# Reading the interface between a nanobody and an I36 protein

The starting design is a 120-residue nanobody that sets all three CDR loops against strands and loops of its target, a peptidase inhibitor family I36 protein from Varibaculum (possibly one domain of it).

Target sequence: MSTFKRLSGALAATAMLISGIVCAPAAQAAPSCSSGYVCMWNGINGTGTKFKYSSSANHTHQIHSVYFNYRKMGTKFTTERNGRGHRITSYTPSQRGFRNWDRINWKACRSHQDFKI

Starting nanobody: EVQLVESGGGLVQPGGSLRLSCTTSTSIISFFLMGWYRQAPGKQRELVASITDEGNTDYADSMKGRFTISRDNARNTVFLEMNNLTTEDTAVYYCNALSDYGGSDIYHYWGQGTQVTVSS

Folding the sequences together gives this model.
Amino acid sequence: MSTFKRLSGALAATAMLISGIVCAPAAQAAPSCSSGYVCMWNGINGTGTKFKYSSSANHTHQIHSVYFNYRKMGTKFTTERNGRGHRITSYTPSQRGFRNWDRINWKACRSHQDFKI
Amino acid sequence: EVQLVESGGGLVQPGGSLRLSCTTSTSIISFFLMGWYRQAPGKQRELVASITDEGNTDYADSMKGRFTISRDNARNTVFLEMNNLTTEDTAVYYCNALSDYGGSDIYHYWGQGTQVTVSS
């Protein structure tokens, strides 16, 4: 699989019908998250379903990776709804960016609660 | 009642160093975020540095490399080491702490501040 990372994309789509060897991996866009949002994925490295938030919310999905991009607030991630329970982690604006979560926390989060700095 | 008491401010020459301390009246582990802010005359209060209960640190861009925040949980104290000070660092420095006590409310606590003056 690693040998397909560098295939040219120019002819990749049309060759799939012919042989399947033209399946140049689309360059996966680096995980992105608009300014003023926190983005979460149910897969590591920003894979799977993307969930995007600009305010506090409760969750039913897993979180395997996060891009924190708030500019003026922090947020904390907690094991119960409405910011209650054990605090898993928190971020402040100087910690903007992407990271994977440890597997032990993938099913733990039930909410994030924003806080003013 | 929660109290934050800053110490360590004073007069220092440019290029000098100071260490600020903030001691909490309650166990420091009850605060998920602590930090230092500063306010120069005529300016808005700005973040200098913060540290989480997990030890993750943040710095304002202009302080990175010169200032270091750390915490000592056994002594209920957060420190700010300030090196290579310039007159632009003259301000009142405030300790800040946030707690949620396992609930949905966020409680903000502020110290009274300690003056840092950098002057030749």

Numbering is sequential along each chain rather than by an antibody scheme. All structures and binding outcomes here are computed, not measured.

The binder's Phe32, Leu33, Leu98 and Ile106 gather around target Phe115. Its Asp53 and Asp100 form salt bridges with target Arg87 and Lys76, respectively, and its Asp58 hydrogen-bonds to target Thr92. Each round alters the binder and is compared with the best design so far.

## CDR3 and its neighbouring loops

Does leucine in place of Ser104 improve binding?

Prediction: no, it makes binding worse. This CDR3 serine makes a backbone hydrogen bond to target Gln113, and the variant finds no reliable pose. A branched side chain may be hard to fit where the backbone comes so close.

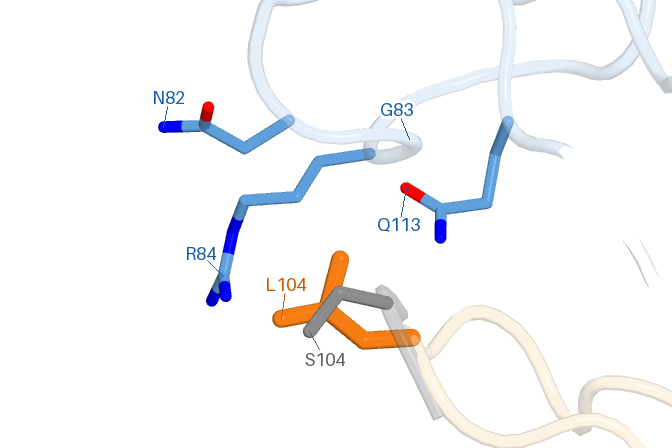
Leucine replacing Ser104 near target Arg84 and Gln113, with the old side chain gray, the new one orange and target residues blue. Here and below, any dashes link polar atoms that lie close in one sampled model; a bond that most other predictions lack is treated as absent in the text.

What's the effect of threonine in place of Asp53 and lysine in place of Gly103?

Prediction: negative. Asp53 in CDR2 pairs with target Arg87, while the Gly103 backbone bonds to target Lys76. The changes remove an acid and add a base beside a positive surface, but without a trustworthy pose neither can be singled out.

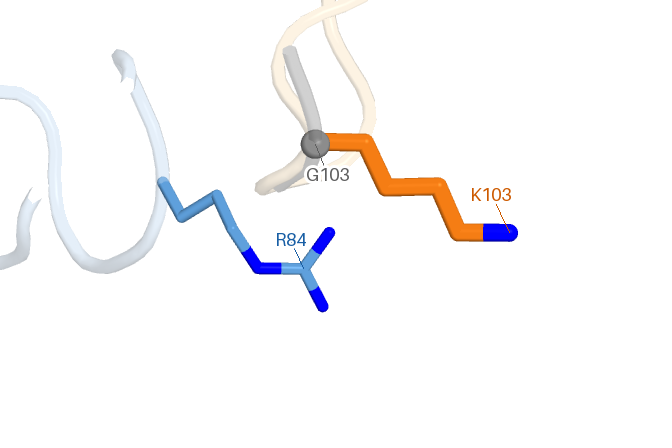
Lysine replacing Gly103 near target Arg84.

Suppose we introduce serine in place of Ile28, asparagine in place of Leu33 and arginine in place of Gly103. What happens?

Prediction: binding probably weakens, and the placement becomes uncertain. Ile28 has no stable contact, but Leu33 rests against target Thr92 and Phe115. Making it polar is one possible cause among the three.

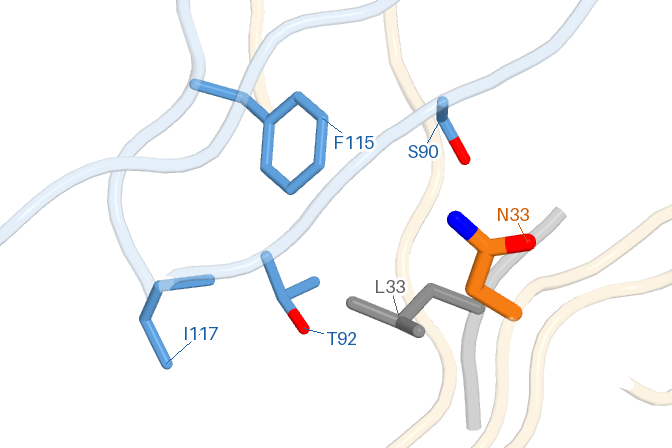
Asparagine replacing Leu33, overlaid on the earlier pose, near target Thr92, Phe115 and Ile117.

## CDR1 and the surface around target Phe115

Say we put phenylalanine in place of Leu33. Gain, loss or no real change?

Prediction: a gain. The ring keeps leucine's contacts with target Thr92 and Phe115 and also reaches Ile117, presumably covering more nonpolar surface. Phe33 is carried forward.

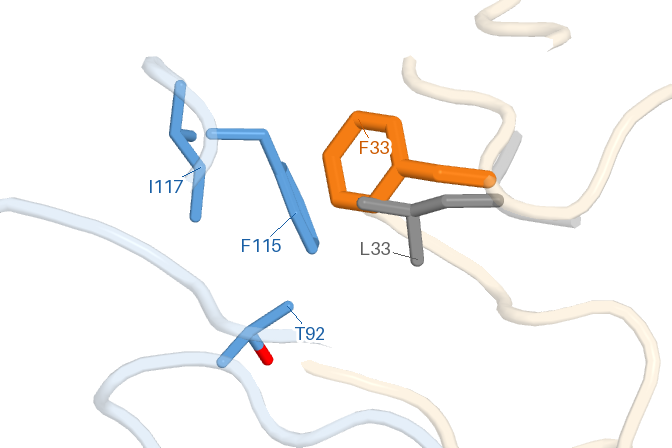
Phenylalanine replacing Leu33 beside target Thr92, Phe115 and Ile117.

What's the effect of tyrosine in place of Phe32, serine in place of Gly103 and leucine in place of Ile106?

Prediction: strongly negative. Phe32 lies against target Arg87 and Phe115, Ile106 against Lys76, Gln113 and Phe115, and Gly103 now only grazes the target. The changes look conservative, yet together they leave no convincing pose.

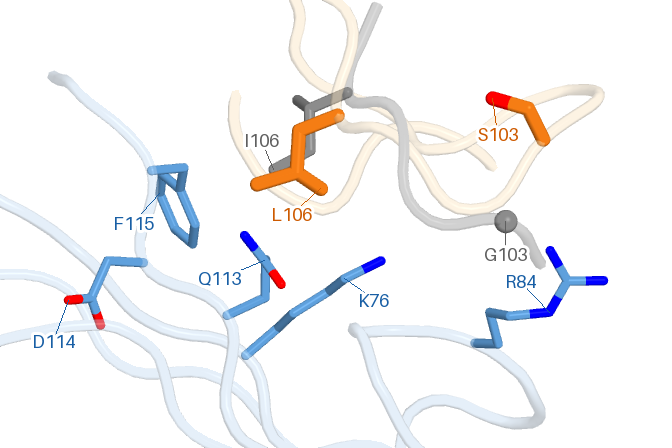
Leucine replacing Ile106 and serine replacing Gly103 near target Lys76, Arg84, Gln113 and Phe115.

Suppose the only substitution is leucine in place of Phe32. What happens?

Prediction: binding likely weakens a great deal. The model cannot settle the complex, so perhaps this version of the binder relies on the ring's contact with target Arg87 and Phe115.

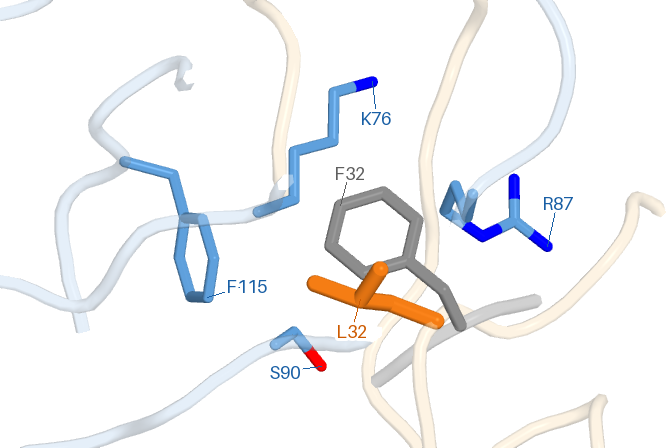
Leucine replacing Phe32 near target Lys76, Arg87 and Phe115.

Say we put tryptophan in place of Phe32. Gain, loss or no real change?

Prediction: a loss, with no dependable pose. The double ring may be too bulky beside target Arg87 and Phe115.

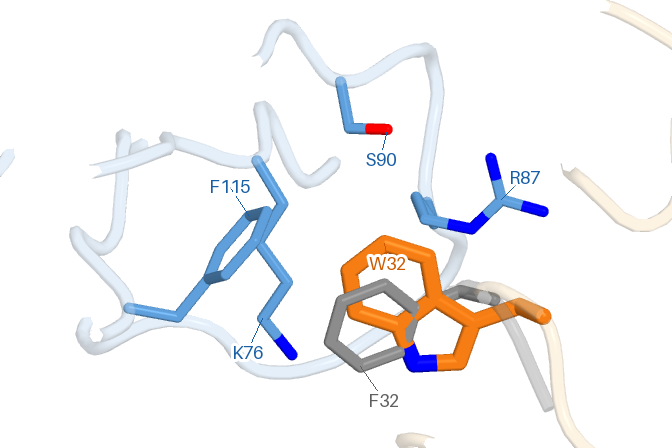
Tryptophan replacing Phe32 near target Arg87, Ser90 and Phe115.

## The CDR3 tip and the CDR1 contacts

Does binding improve with arginine in place of Gly102, methionine in place of Gly103 and glycine in place of Ser104?

Prediction: yes. Position 102 gives up its backbone bond to target Gly85, and Met103 just brushes target Arg84. Ser104 had touched Arg84 and bonded to Gln113, whereas the Gly104 backbone bonds to target Lys76. Moving the flexible glycine may let the loop sit better, though credit belongs to the group. All three are kept.

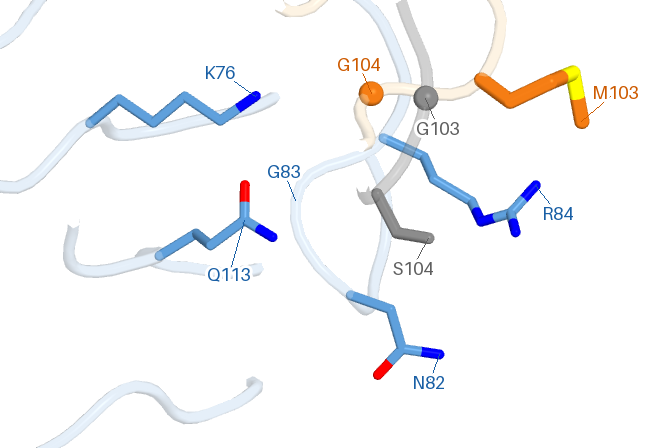
Glycine replacing Ser104 and methionine replacing Gly103 near target Lys76, Arg84 and Gln113.

With this CDR3, suppose we introduce leucine in place of Phe32. What happens?

Prediction: binding probably becomes much weaker. The ring against target Arg87 and Phe115 is gone, and again no credible pose emerges.

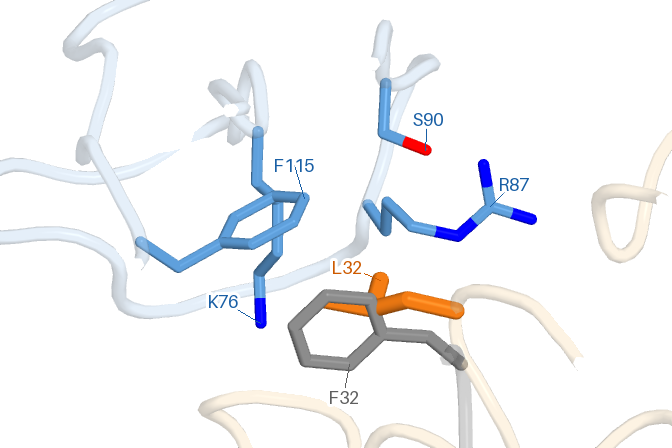
Leucine replacing Phe32 beside target Arg87 and Phe115.

Say we put asparagine in place of Phe33, aspartate in place of Glu54 and glycine in place of Met103. Gain, loss or no real change?

Prediction: a large loss. The changes remove the ring on target Thr92, Phe115 and Ile117, shorten an acid now bonded to target Thr89, and trim a light contact with Arg84. The pose is unresolved and the blame cannot be divided.

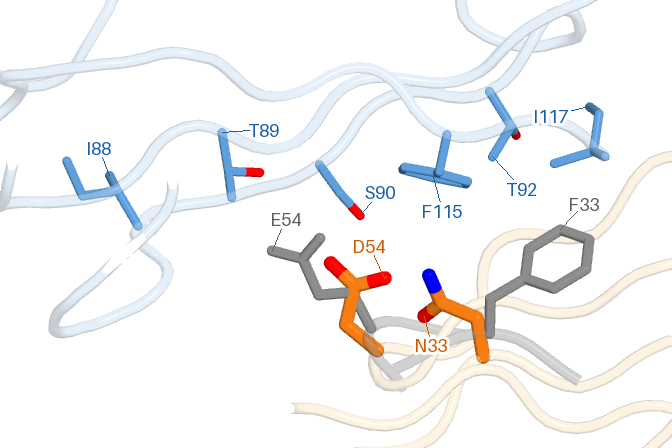
Asparagine replacing Phe33 and aspartate replacing Glu54, overlaid on the earlier pose, near target Thr89, Thr92, Phe115 and Ile117.

## CDR2 and the target's strand and loops

Does serine in place of Asp53 improve binding?

Prediction: no, it makes binding far worse. The salt bridge to target Arg87 dwindles to a faint touch, and binder Glu54 loses its bond to Thr89. Framework Leu47 gains contact with target Ile117, which apparently cannot make up for the lost charge pair.

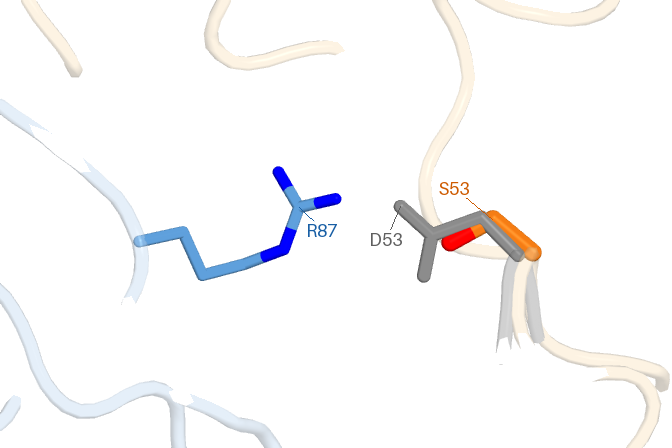
Serine replacing Asp53 beside target Arg87.

What's the effect of glycine in place of Ser50 and glutamate in place of Asp58?

Prediction: positive. Neither residue at 50 makes lasting contact. Glu58 keeps aspartate's hydrogen bonds to target Thr92 and Ser94, and its longer chain adds packing against Thr92, Pro93 and Ile117. That may outweigh binder Phe33 leaving Phe115 and Glu54 losing its Thr89 bond, although the substitutions are not tested separately. Both are kept.

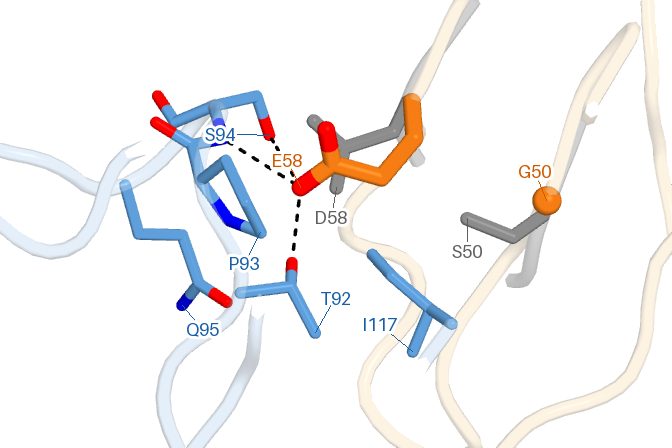
Glutamate replacing Asp58 and glycine replacing Ser50, with target Thr92, Pro93, Ser94 and Ile117.

Say we put alanine in place of Phe33, arginine in place of Glu54 and serine in place of Thr57. Gain, loss or no real change?

Prediction: a loss. Arg54 bonds to target Thr89, Ser57 keeps the backbone bond to Ser94, and binder Tyr37 and Leu98 make new contacts with Ile117. But Ala33 leaves target Thr92 and scarcely reaches Ile117, so the missing ring is a plausible cause.

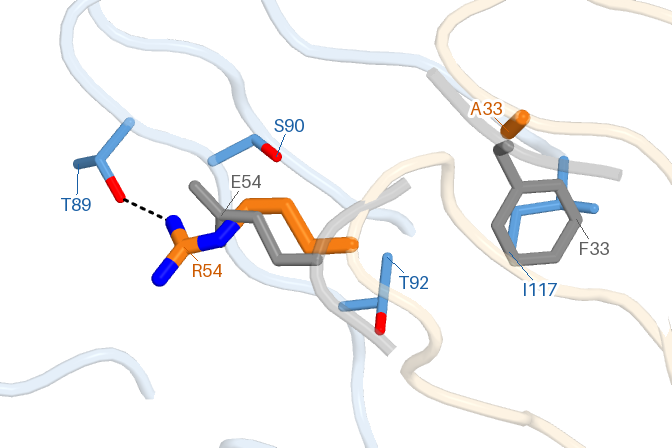
Arginine replacing Glu54 and alanine replacing Phe33 near target Thr89, Thr92 and Ile117.

## Contacts from target Lys76 to Ser94

Does threonine in place of Gly104 improve binding?

Prediction: no, it makes binding far worse. The backbone bond to target Lys76 gives way to a slight touch on Gly83. Binder Asp100 stops packing against Lys76, and Asp105 loses a salt bridge with Arg84. As with leucine here, branching seems to disturb the loop.

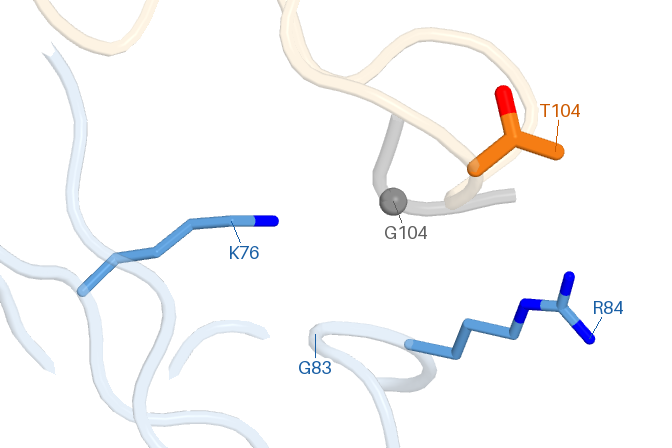
Threonine replacing Gly104 near target Lys76, Gly83 and Arg84.

What's the effect of histidine in place of Glu58?

Prediction: negative. Histidine still meets target Pro93, Ser94 and Ile117, but loses Thr92 and the bond to the Ser94 backbone. Binder Glu54 regains its Thr89 bond while Asp105 loses its Arg84 bridge. A carboxylate appears better suited to this loop's hydrogen-bond donors.

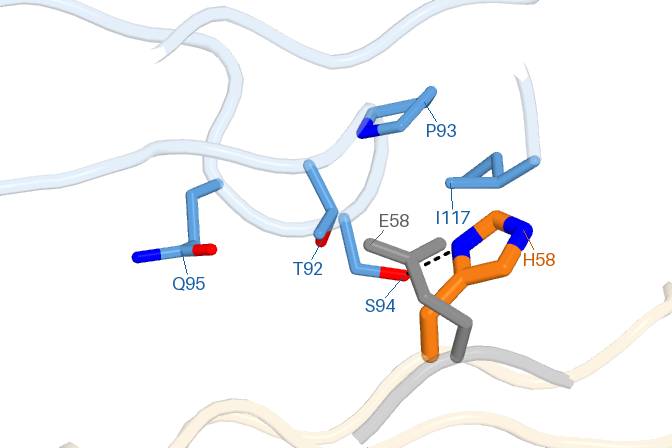
Histidine replacing Glu58 beside target Thr92, Pro93, Ser94 and Ile117.

Suppose the best design so far takes leucine in place of Phe32. What happens?

Prediction: binding likely improves. Leucine keeps target Arg87 and Phe115 and adds Lys76. Binder Glu54 bonds to Thr89, while Ile106 leaves Lys76 and Asp105 loses its Arg84 bridge. Only Gly50 and Glu58 have changed since this substitution last fared badly, so they may steady the complex enough to accept it, though the contacts do not show how. Leu32 is kept.

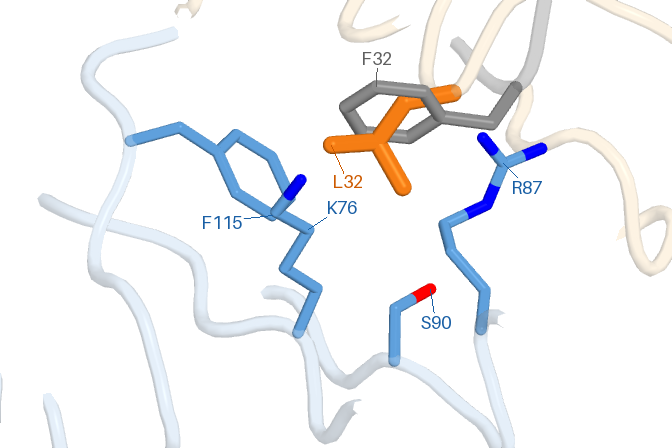
Leucine replacing Phe32 among target Lys76, Arg87, Ser90 and Phe115.

## The surface around target Arg87

Does glutamine in place of Asp53 improve binding?

Prediction: no, it makes binding worse. The salt bridge to target Arg87 becomes a hydrogen bond, and binder Gly104 switches its backbone bond from Lys76 to Gln113. Together with the serine result, this suggests that the charge itself matters.

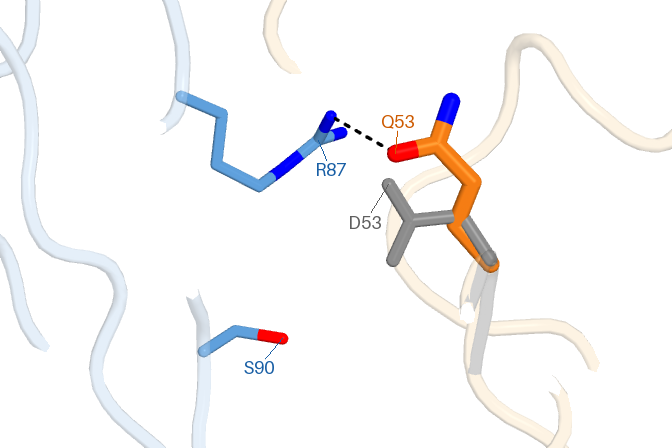
Glutamine replacing Asp53 near target Arg87 and Ser90.

What's the effect of phenylalanine in place of Leu32 and aspartate in place of Thr52?

Prediction: negative. The ring keeps target Arg87 and Phe115 but not Lys76, and position 52 trades glancing contacts with Ser90 and Thr92 for one with Gln95. The binder's Asp105, Ile106 and Glu54 contacts revert to their state before Leu32. This fits a preference for leucine here, though Asp52 may contribute.

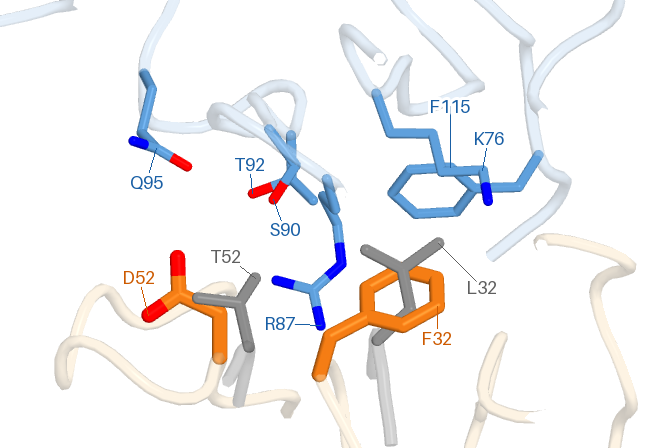
Phenylalanine replacing Leu32 and aspartate replacing Thr52 near target Arg87, Thr92, Gln95 and Phe115.

Suppose we introduce tryptophan in place of Leu32. What happens?

Prediction: binding probably weakens sharply, with no reliable pose. The space leucine fills among target Lys76, Arg87 and Phe115 seems too tight for it.

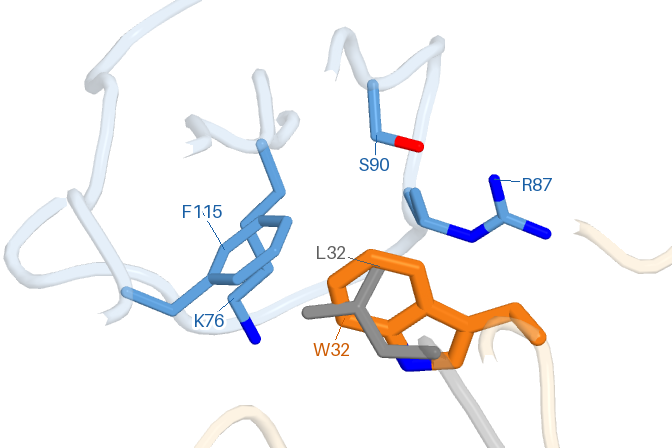
Tryptophan replacing Leu32 among target Lys76, Arg87 and Phe115.

## The whole interface

The best design overall carries Leu32, Phe33, Gly50, Glu58, Arg102, Met103 and Gly104. It is predicted to bind far better than the start, with a confidently modelled interface.

Final nanobody: EVQLVESGGGLVQPGGSLRLSCTTSTSIISFLFMGWYRQAPGKQRELVAGITDEGNTEYADSMKGRFTISRDNARNTVFLEMNNLTTEDTAVYYCNALSDYRMGDIYHYWGQGTQVTVSS

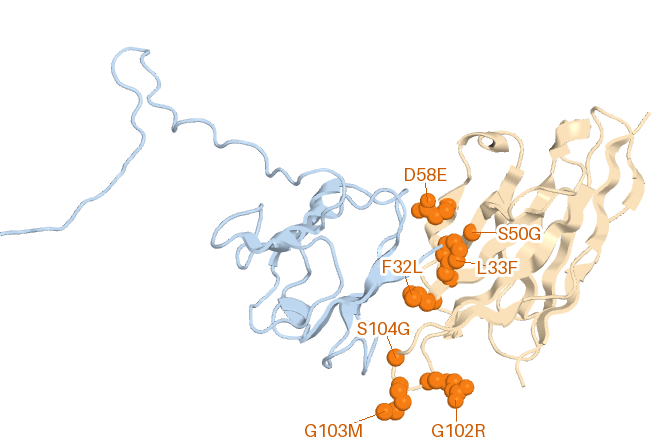
The final complex, with the target pale blue, the binder pale orange and side chains that differ from the start as orange spheres.

What does this target want? The predictions favor nonpolar cover for its Phe115 and Ile117. The binder's Leu32, Leu98 and Ile106 meet the first, and its Phe33, Tyr37 and Leu47 meet the second. Position 33 favors an aromatic ring, while position 32 favors leucine only once Gly50 and Glu58 are present, and phenylalanine before that.

They also favor acids around that patch: Asp53 against target Arg87, Asp100 against Lys76 and Arg87, and Glu58 reaching Thr92 and Ser94. Glycine at 104 appears to let the CDR3 backbone approach Lys76.

The predictions argue against tryptophan at 32, neutral residues at 53, histidine at 58 and branched side chains at 104. Small or polar residues at 33 also look unfavorable, though they appear only alongside other substitutions.